# Designing a minibinder for a transferrin-binding protein B beta barrel

The target is an Acidobacteriota protein containing a transferrin-binding protein B C-lobe/N-lobe beta barrel domain.

Target sequence: MPNISGSFSGRATSQTTISLPDIPDHAMNLMEVTGLQKSSDEKWNEARITYWGAADLIAGNGPQRGYFVNEHPDGDRDFGTFEGKIATAGGQVTIEGNWKYAGGTGKFKGITGGGTYKGRATSPVELENSWEGTYQLTAKTQAA

Starting binder: QDNFDQIMYFIKVFEKQNIEVAIKWIKEAIEMLEERLAKLKKEGKDKKEQKKIEKQLKYLRKRLKKAQKKAQ

Here is the predicted structure of the unmutated complex.
């Protein structure tokens, strides 16, 4: 299976937090983040990513999961899911986990695969993320 | 779009872990809201949103002073 990697700078375009009264610093979080993909592979470069994540946090720590969609310059899409963790320690908020394809269109039709991601908050609404993994395409990879 | 509650959640977490990072996040939140308020005033639109942001800025400025005293 071929290797693939990329990175993006993300900006939260919507963030909602509901604080729970059961234990200190317990909150449910929902966010929408957008960014522009940077990849050495031209098929993945310059896609506009949006992801939607939900988290269950105690003192800024806990599981997250959600969905991503990449809109590529030619209008093709790839999309999938992720699951991982948010950690807050020493004044740094980080994320890490696993992602997998759920499908795609055009050149990504029939895409499978997945990998890992890691990221960190760089401001109250910005983050840097890097990801890597492997993929498999169907025999339609040359469709244009 | 309203990011205030989540930003405040993490500011409060940082105030317990590292007051200097909390101060940095409070300052950055203030800058973001000041920029948004200035844009809304220039456009002459969304008076309710302007008042909301002014209240949020007043709150953040008070919180900044408290955090800076604590860091002394």
């Amino acid at each position: 299976m071929p290797n693939i990697s990329g990175s993006f700078s993300g900006r939260a375009t919507s963030q909602t937090t509901i604080s729970l009264p059961d234990i200190p610093d317990h909150a449910m979080n929902l966010m929408e983040v957008t960014g522009l993909q940077k990849s050495s592979d031209e098929k993945w470069n310059e896609a506009r990513i949006t992801y939607w994540g939900a988290a269950d946090l105690i003192a800024g720590n806990g599981p997250q999961r959600g969905y991503f969609v990449n809109e590529h310059p030619d209008g093709d899409r790839d999309f999938g899911t992720f699951e991982g963790k948010i950690a807050t320690a020493g004044g740094q908020v980080t994320i890490e986990g696993n992602w997998k394809y759920a499908g795609g269109t055009g050149k990504f039709k029939g895409i499978t695969g997945g990998g890992t991601y890691k990221g960190r908050a760089t401001s109250p609404v910005e983050l840097e993320n890097s990801w890597e993994g492997t993929y498999q395409l169907t025999a339609k990879t040359q469709a244009a | 779009q309203d990011n205030f509650d989540q930003i405040m959640y993490f500011i409060k977490v940082f105030e317990k872990q590292n007051i200097e990072v909390a101060i940095k996040w409070i300052k950055e939140a203030i800058e973001m809201l000041e920029e948004r308020l200035a844009k809304l005033k220039k456009e002459g639109k969304d008076k309710k949103e302007q008042k909301k942001i002014e209240k949020q800025l007043k709150y953040l400025r008070k919180r900044l002073k408290k955090a800076q005293k604590k860091a002394q």

All structures and binding effects here are computed, not measured.

## The N-terminal loop and the two helices

Problem: In the starting binder, the first template, Asp2 grazes target Gln15, Gln6 hydrogen-bonds to target Thr17 and Asn29, and Tyr9 to the target backbone at Asp25, Ala59 and Gly60. Do D2R, Q6L and Y9K together raise, lower or preserve predicted binding?

Solution: They lower it sharply, leaving no reliable pose. Losing Tyr9's ring and hydrogen bonds may be responsible, but no change is isolated.

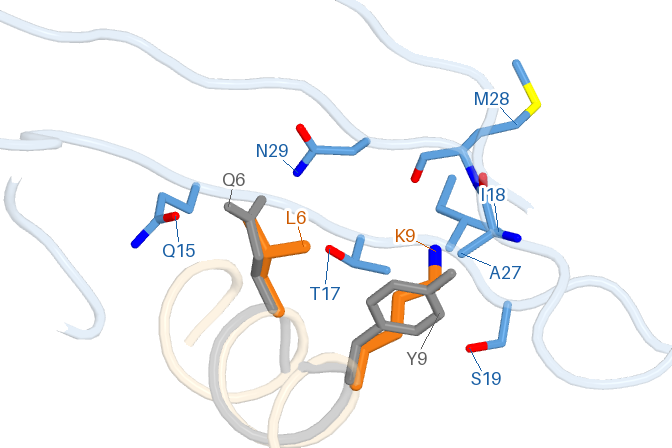
Y9K and Q6L overlaid on the template's pose near target Gln15, Thr17 and Asn29, with old side chains gray, new ones orange and target residues blue. Dashes in these pictures mark polar contacts in a single prediction; the text goes by what most predictions agree on, which may be fewer bonds.

Problem: Binder Asn3 bonds to target Gln15's backbone, while Trp25 and Glu28 on helix 2 meet target Pro124. Would I regret ordering N3Q, W25I and E28L?

Solution: Probably; predicted binding is far worse. The binder adopts another pose, with Gln3 at target Thr16 and Thr17, Ile25 at target Leu30, and Leu28 at target Leu20 and Met28. Trp25's broad ring may have held the original orientation.

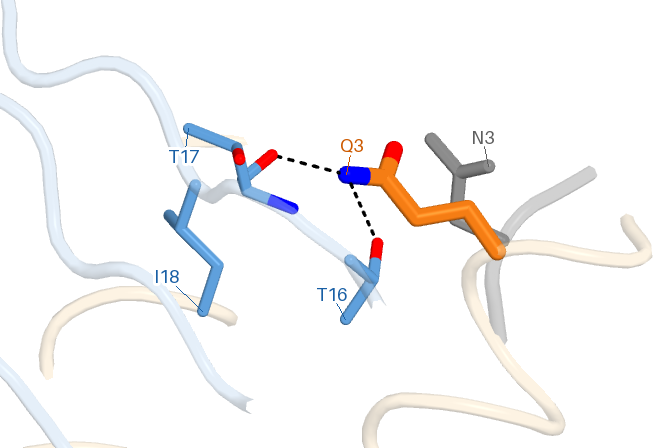
N3Q near target Thr16 and Thr17, with the template overlaid on the new pose.

Problem: On helix 1, Phe10 contacts target Leu57, Gly60 and Val93, and Gln17 skims target Ala59, Thr88 and Ala89. Would F10Y with Q17N bind any differently from the template?

Solution: Yes, more strongly in the prediction, so this becomes the template. Tyr10 trades target Leu57 for Thr88, whose polar side chain may suit a hydroxyl-bearing ring. Asn17 makes no lasting contact, and neither change is tested alone.

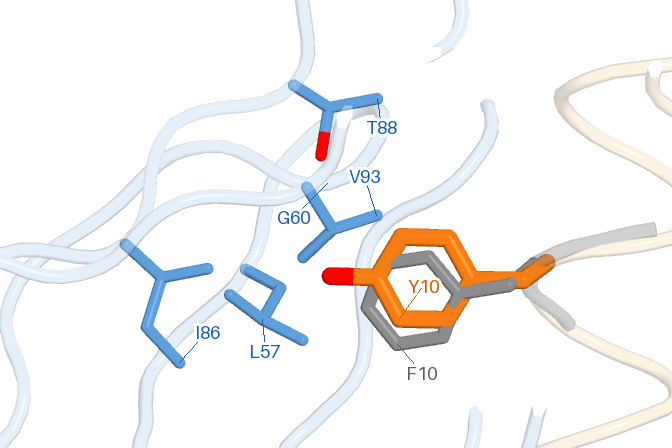
F10Y among target Leu57, Gly60, Thr88 and Val93.

Problem: Binder Asn3 now bonds to target Ala12 and Gln15, and Phe14 rests against target Thr88, Gly91 and Val93. Can N3L with F14Y be regarded as beneficial?

Solution: No, the pair is predicted to be highly detrimental, with no dependable pose. Leucine cannot make asparagine's side-chain hydrogen bonds, and the added hydroxyl may not fit.

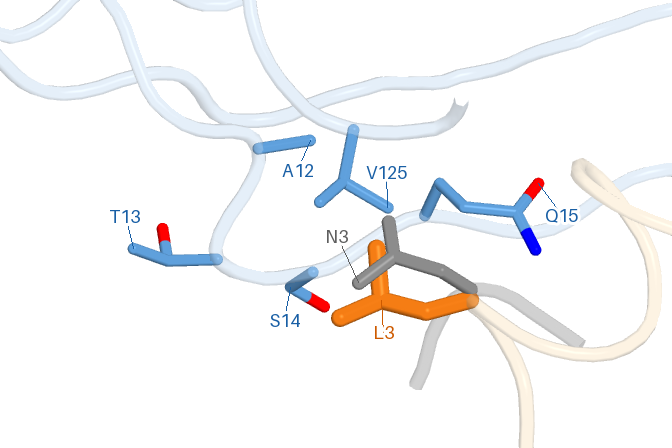
N3L near target Ala12, Gln15 and Val125.

## The middle of helix 1 and its flanks

Problem: Binder Val13 touches target Asp25 and Ala59. Does V13I bring stronger binding?

Solution: Yes, stronger binding is predicted, and the template takes this change. Ile13 touches only target Ala59; its extra carbon probably covers that nonpolar spot better.

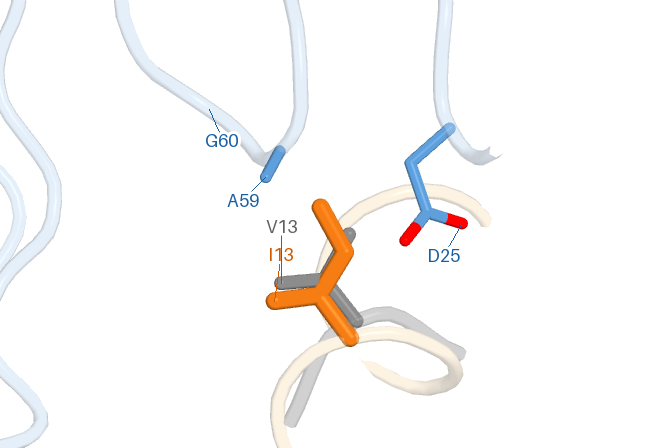
V13I beside target Asp25 and Ala59.

Problem: Besides making its hydrogen bonds, binder Tyr9 lies against target Asp25, Ala27, Leu57 and Gly60. Is binding preserved in the Y9T candidate?

Solution: No, predicted binding is greatly reduced. Thr9 only brushes target Thr17, apparently too short to reach the ring's former partners.

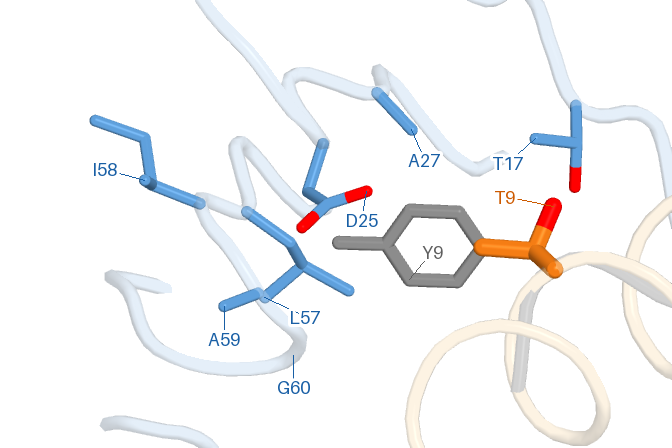
Y9T near target Thr17, Asp25, Leu57 and Gly60.

Problem: Binder Asn3 bonds to target Ala12 and Gln15, Phe14 meets target Thr88 and Gly91, and Val21 meets that same glycine. Do N3L, F14L and V21T raise, lower or preserve binding?

Solution: They lower it in the model. Leu3 touches target Ala12, Ser14, Gln15 and Val125 without hydrogen bonds. Thr21 keeps target Gly91, as does Leu14, which loses target Thr88. The missing bonds and ring could both contribute.

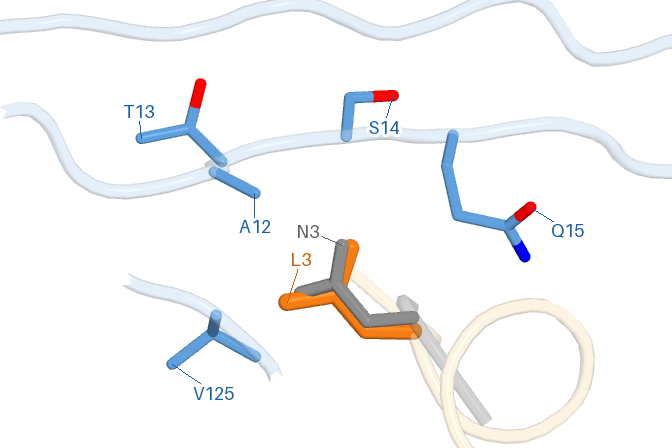
N3L beside target Ala12, Ser14, Gln15 and Val125.

Problem: Binder Gln1 touches target Thr13, and Met32 on helix 2 touches target Val125. Would I regret ordering Q1Y with M32W?

Solution: Not really; predicted binding is about unchanged, and the template stays. Tyr1 skims target Thr13 and Ser14, while Trp32 keeps target Val125. The added bulk seems to find little to grip.

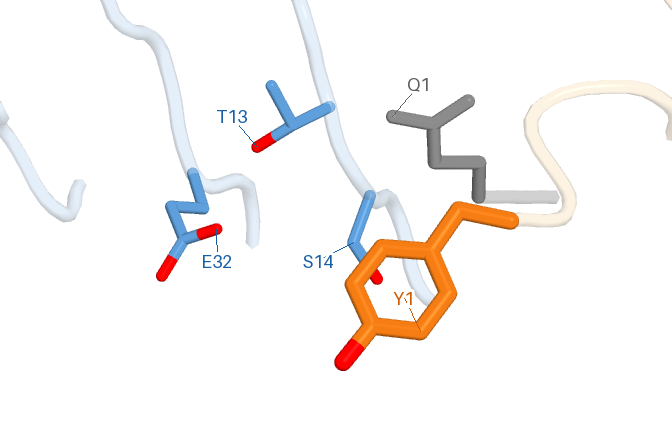
Q1Y near target Thr13 and Ser14.

Problem: Binder Tyr9 bonds to the backbone of target Asp25, and Lys16 forms a salt bridge with its side chain. Would Y9Q with K16S bind any differently?

Solution: Yes, far more weakly by prediction, with no credible pose. Glutamine lacks the ring and serine the charge, so both links to target Asp25 are plausibly compromised.

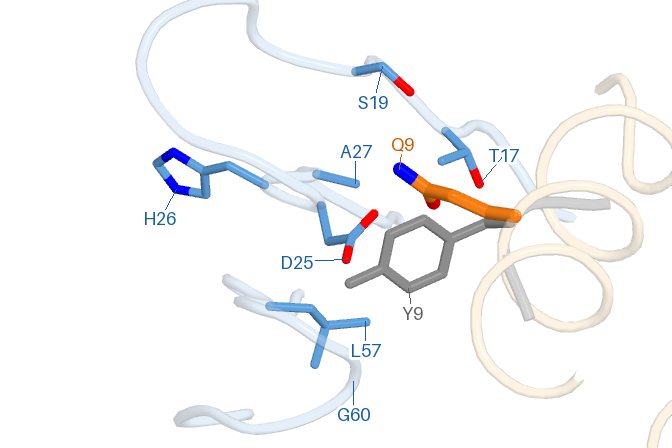
Y9Q overlaid on the template's pose near target Asp25, Ala27, Leu57 and Gly60.

## Contacts around the target's loops

Problem: Binder Asp2 makes a backbone hydrogen bond with target Gln15, Ile7 contacts target Pro124 and Val125, and Asn17 has no steady partner. Can D2L, I7L and N17Q be regarded as beneficial?

Solution: Yes, they are predicted to be, and this candidate becomes the template. Leu2 meets target Val125 and Leu7 keeps target Pro124. Gln17 bonds to the target backbone at Thr88, Gly90 and Gly91, and binder Asn18 gains a bond to target Gly90. Glutamine's reach probably helps, but it made little contact in the starting binder, so context seems to matter.

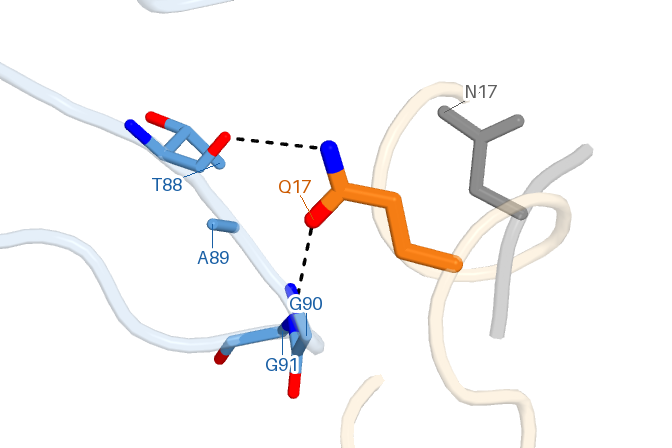
N17Q beside target Thr88, Ala89, Gly90 and Gly91.

Problem: Binder Gln6 bonds to target Thr17 and Asn29, and Phe14 covers target Thr88, Gly91 and Val93. Does Q6N with F14N bring stronger binding?

Solution: No, modelled binding weakens greatly. Asn6 keeps both bonds, but Asn14 hardly reaches the target, and binder Gln17 loses target Thr88 and Ala89. The missing ring is the likelier cause.

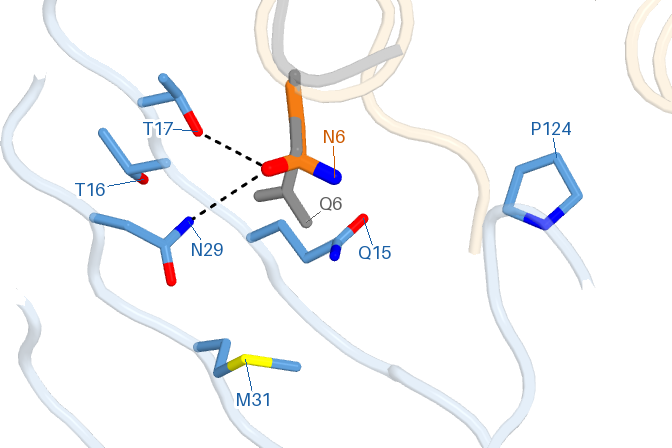
Q6N near target Gln15, Thr17 and Asn29.

Problem: Binder Met32 leans on target Val125. Is binding preserved with M32F?

Solution: No, it is predicted to fall. Phe32 still touches target Val125, so the contacts do not explain the decline. Bulk alone seems unlikely, since tryptophan was tolerated in an earlier candidate.

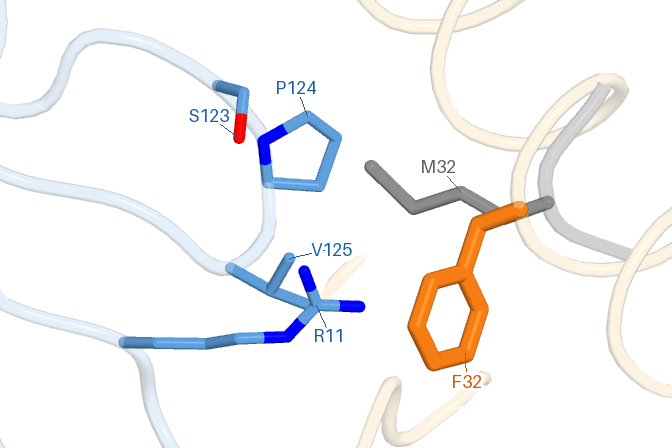
M32F near target Pro124 and Val125.

Problem: Binder Ile13 sits against target Ala59. Does I13N raise, lower or preserve binding?

Solution: It lowers predicted binding drastically, and no trustworthy pose emerges. A polar amide probably suits this nonpolar contact much less than valine or isoleucine does.

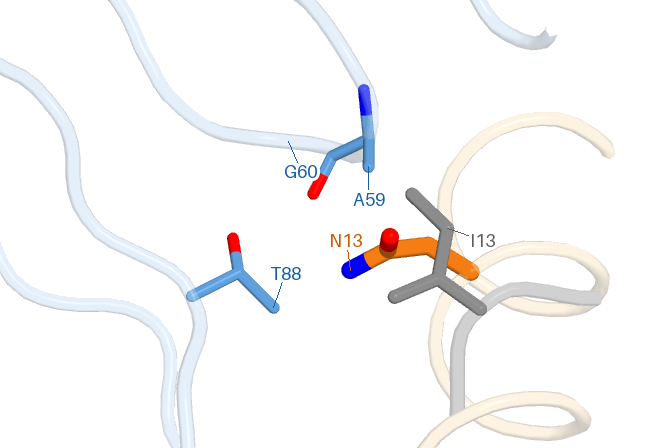
I13N near target Ala59, Gly60 and Thr88.

## The binder's N-terminal end

Problem: Binder Gln1 pairs backbone to backbone with target Ala12, and Asp5 grazes target Thr17. Would I regret ordering Q1E with D5Q?

Solution: Not really; computed binding is about the same, so the template stands. Glu1 keeps the pairing and adds a backbone bond to target Gln15, while Gln5 bonds to target Thr17's backbone. Such bonds may merely replace ones to water.

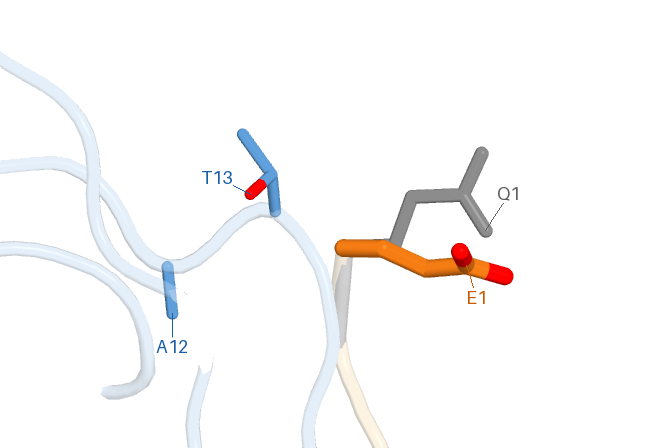
Q1E beside target Ala12 and Thr13.

Problem: Binder Gln6 touches target Gln15 and bonds to target Thr17 and Asn29. Would Q6F bind any differently?

Solution: No, essentially no differently in the prediction, and the change is not kept. Phe6 retains only target Gln15, suggesting that the bonds are dispensable or that the ring compensates.

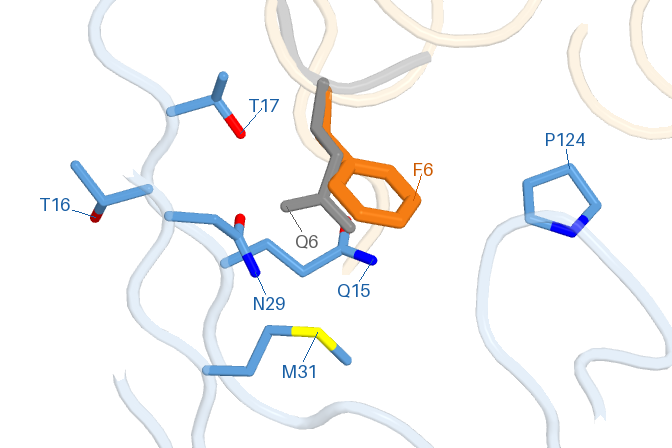
Q6F near target Gln15, Thr17 and Asn29.

Problem: Binder Gln1 bonds to target Ala12's backbone, and Glu28 touches target Pro124. Can Q1H with E28H be regarded as beneficial?

Solution: No, the pair is predicted to be strongly detrimental. Both contacts persist, leaving the loss unexplained. Position 1 has tolerated other changes, which casts some suspicion on His28.

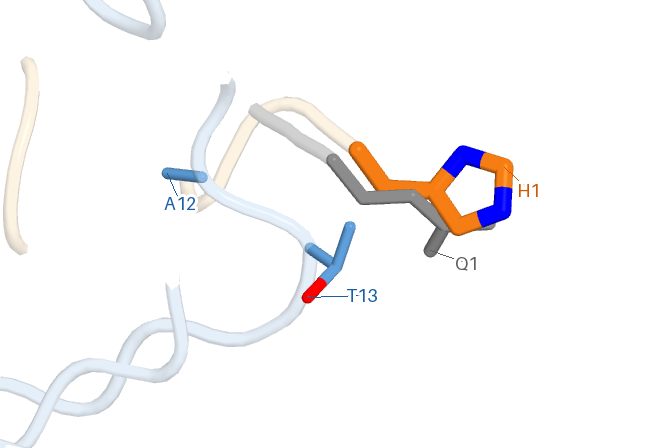
Q1H beside target Ala12 and Thr13.

## The whole interface

The best design carries D2L, I7L, F10Y and V13I, with Gln17 restored. It is predicted to bind far better than the starting binder, with a confidently modelled interface.

Final binder: QLNFDQLMYYIKIFEKQNIEVAIKWIKEAIEMLEERLAKLKKEGKDKKEQKKIEKQLKYLRKRLKKAQKKAQ

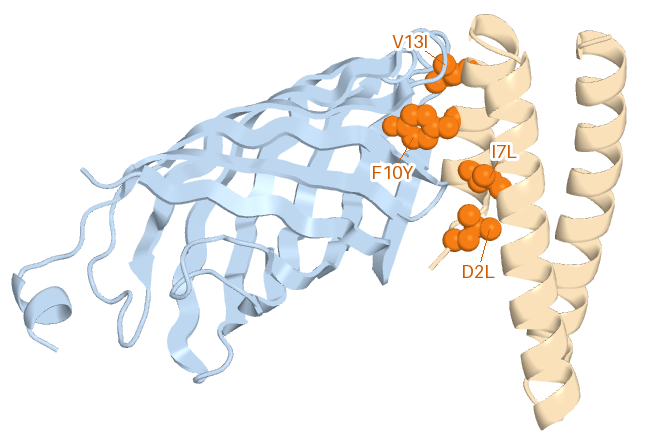
The final complex, with the target pale blue, the binder pale orange and side chains that differ from the start as orange spheres.

The predictions favor an interface carried by helix 1. Binder position 9 wants tyrosine, reaching the target backbone at Asp25, Ala59 and Gly60, and position 13 wants a nonpolar side chain, preferably isoleucine, against target Ala59. Evidence from combined changes supports Tyr10 and Phe14 near target Val93, Gln17 along the target's Thr88 to Gly91 stretch, and Leu2 and Leu7 by target Val125 and Pro124.

Binder positions 1, 5 and 6 appear more forgiving. The predictions argue against a short side chain at 9, a polar one at 13 and phenylalanine at 32. They also suggest keeping binder Asn3, the Lys16 salt bridge, and Trp25 and Glu28 against target Pro124, although these were only changed in combination.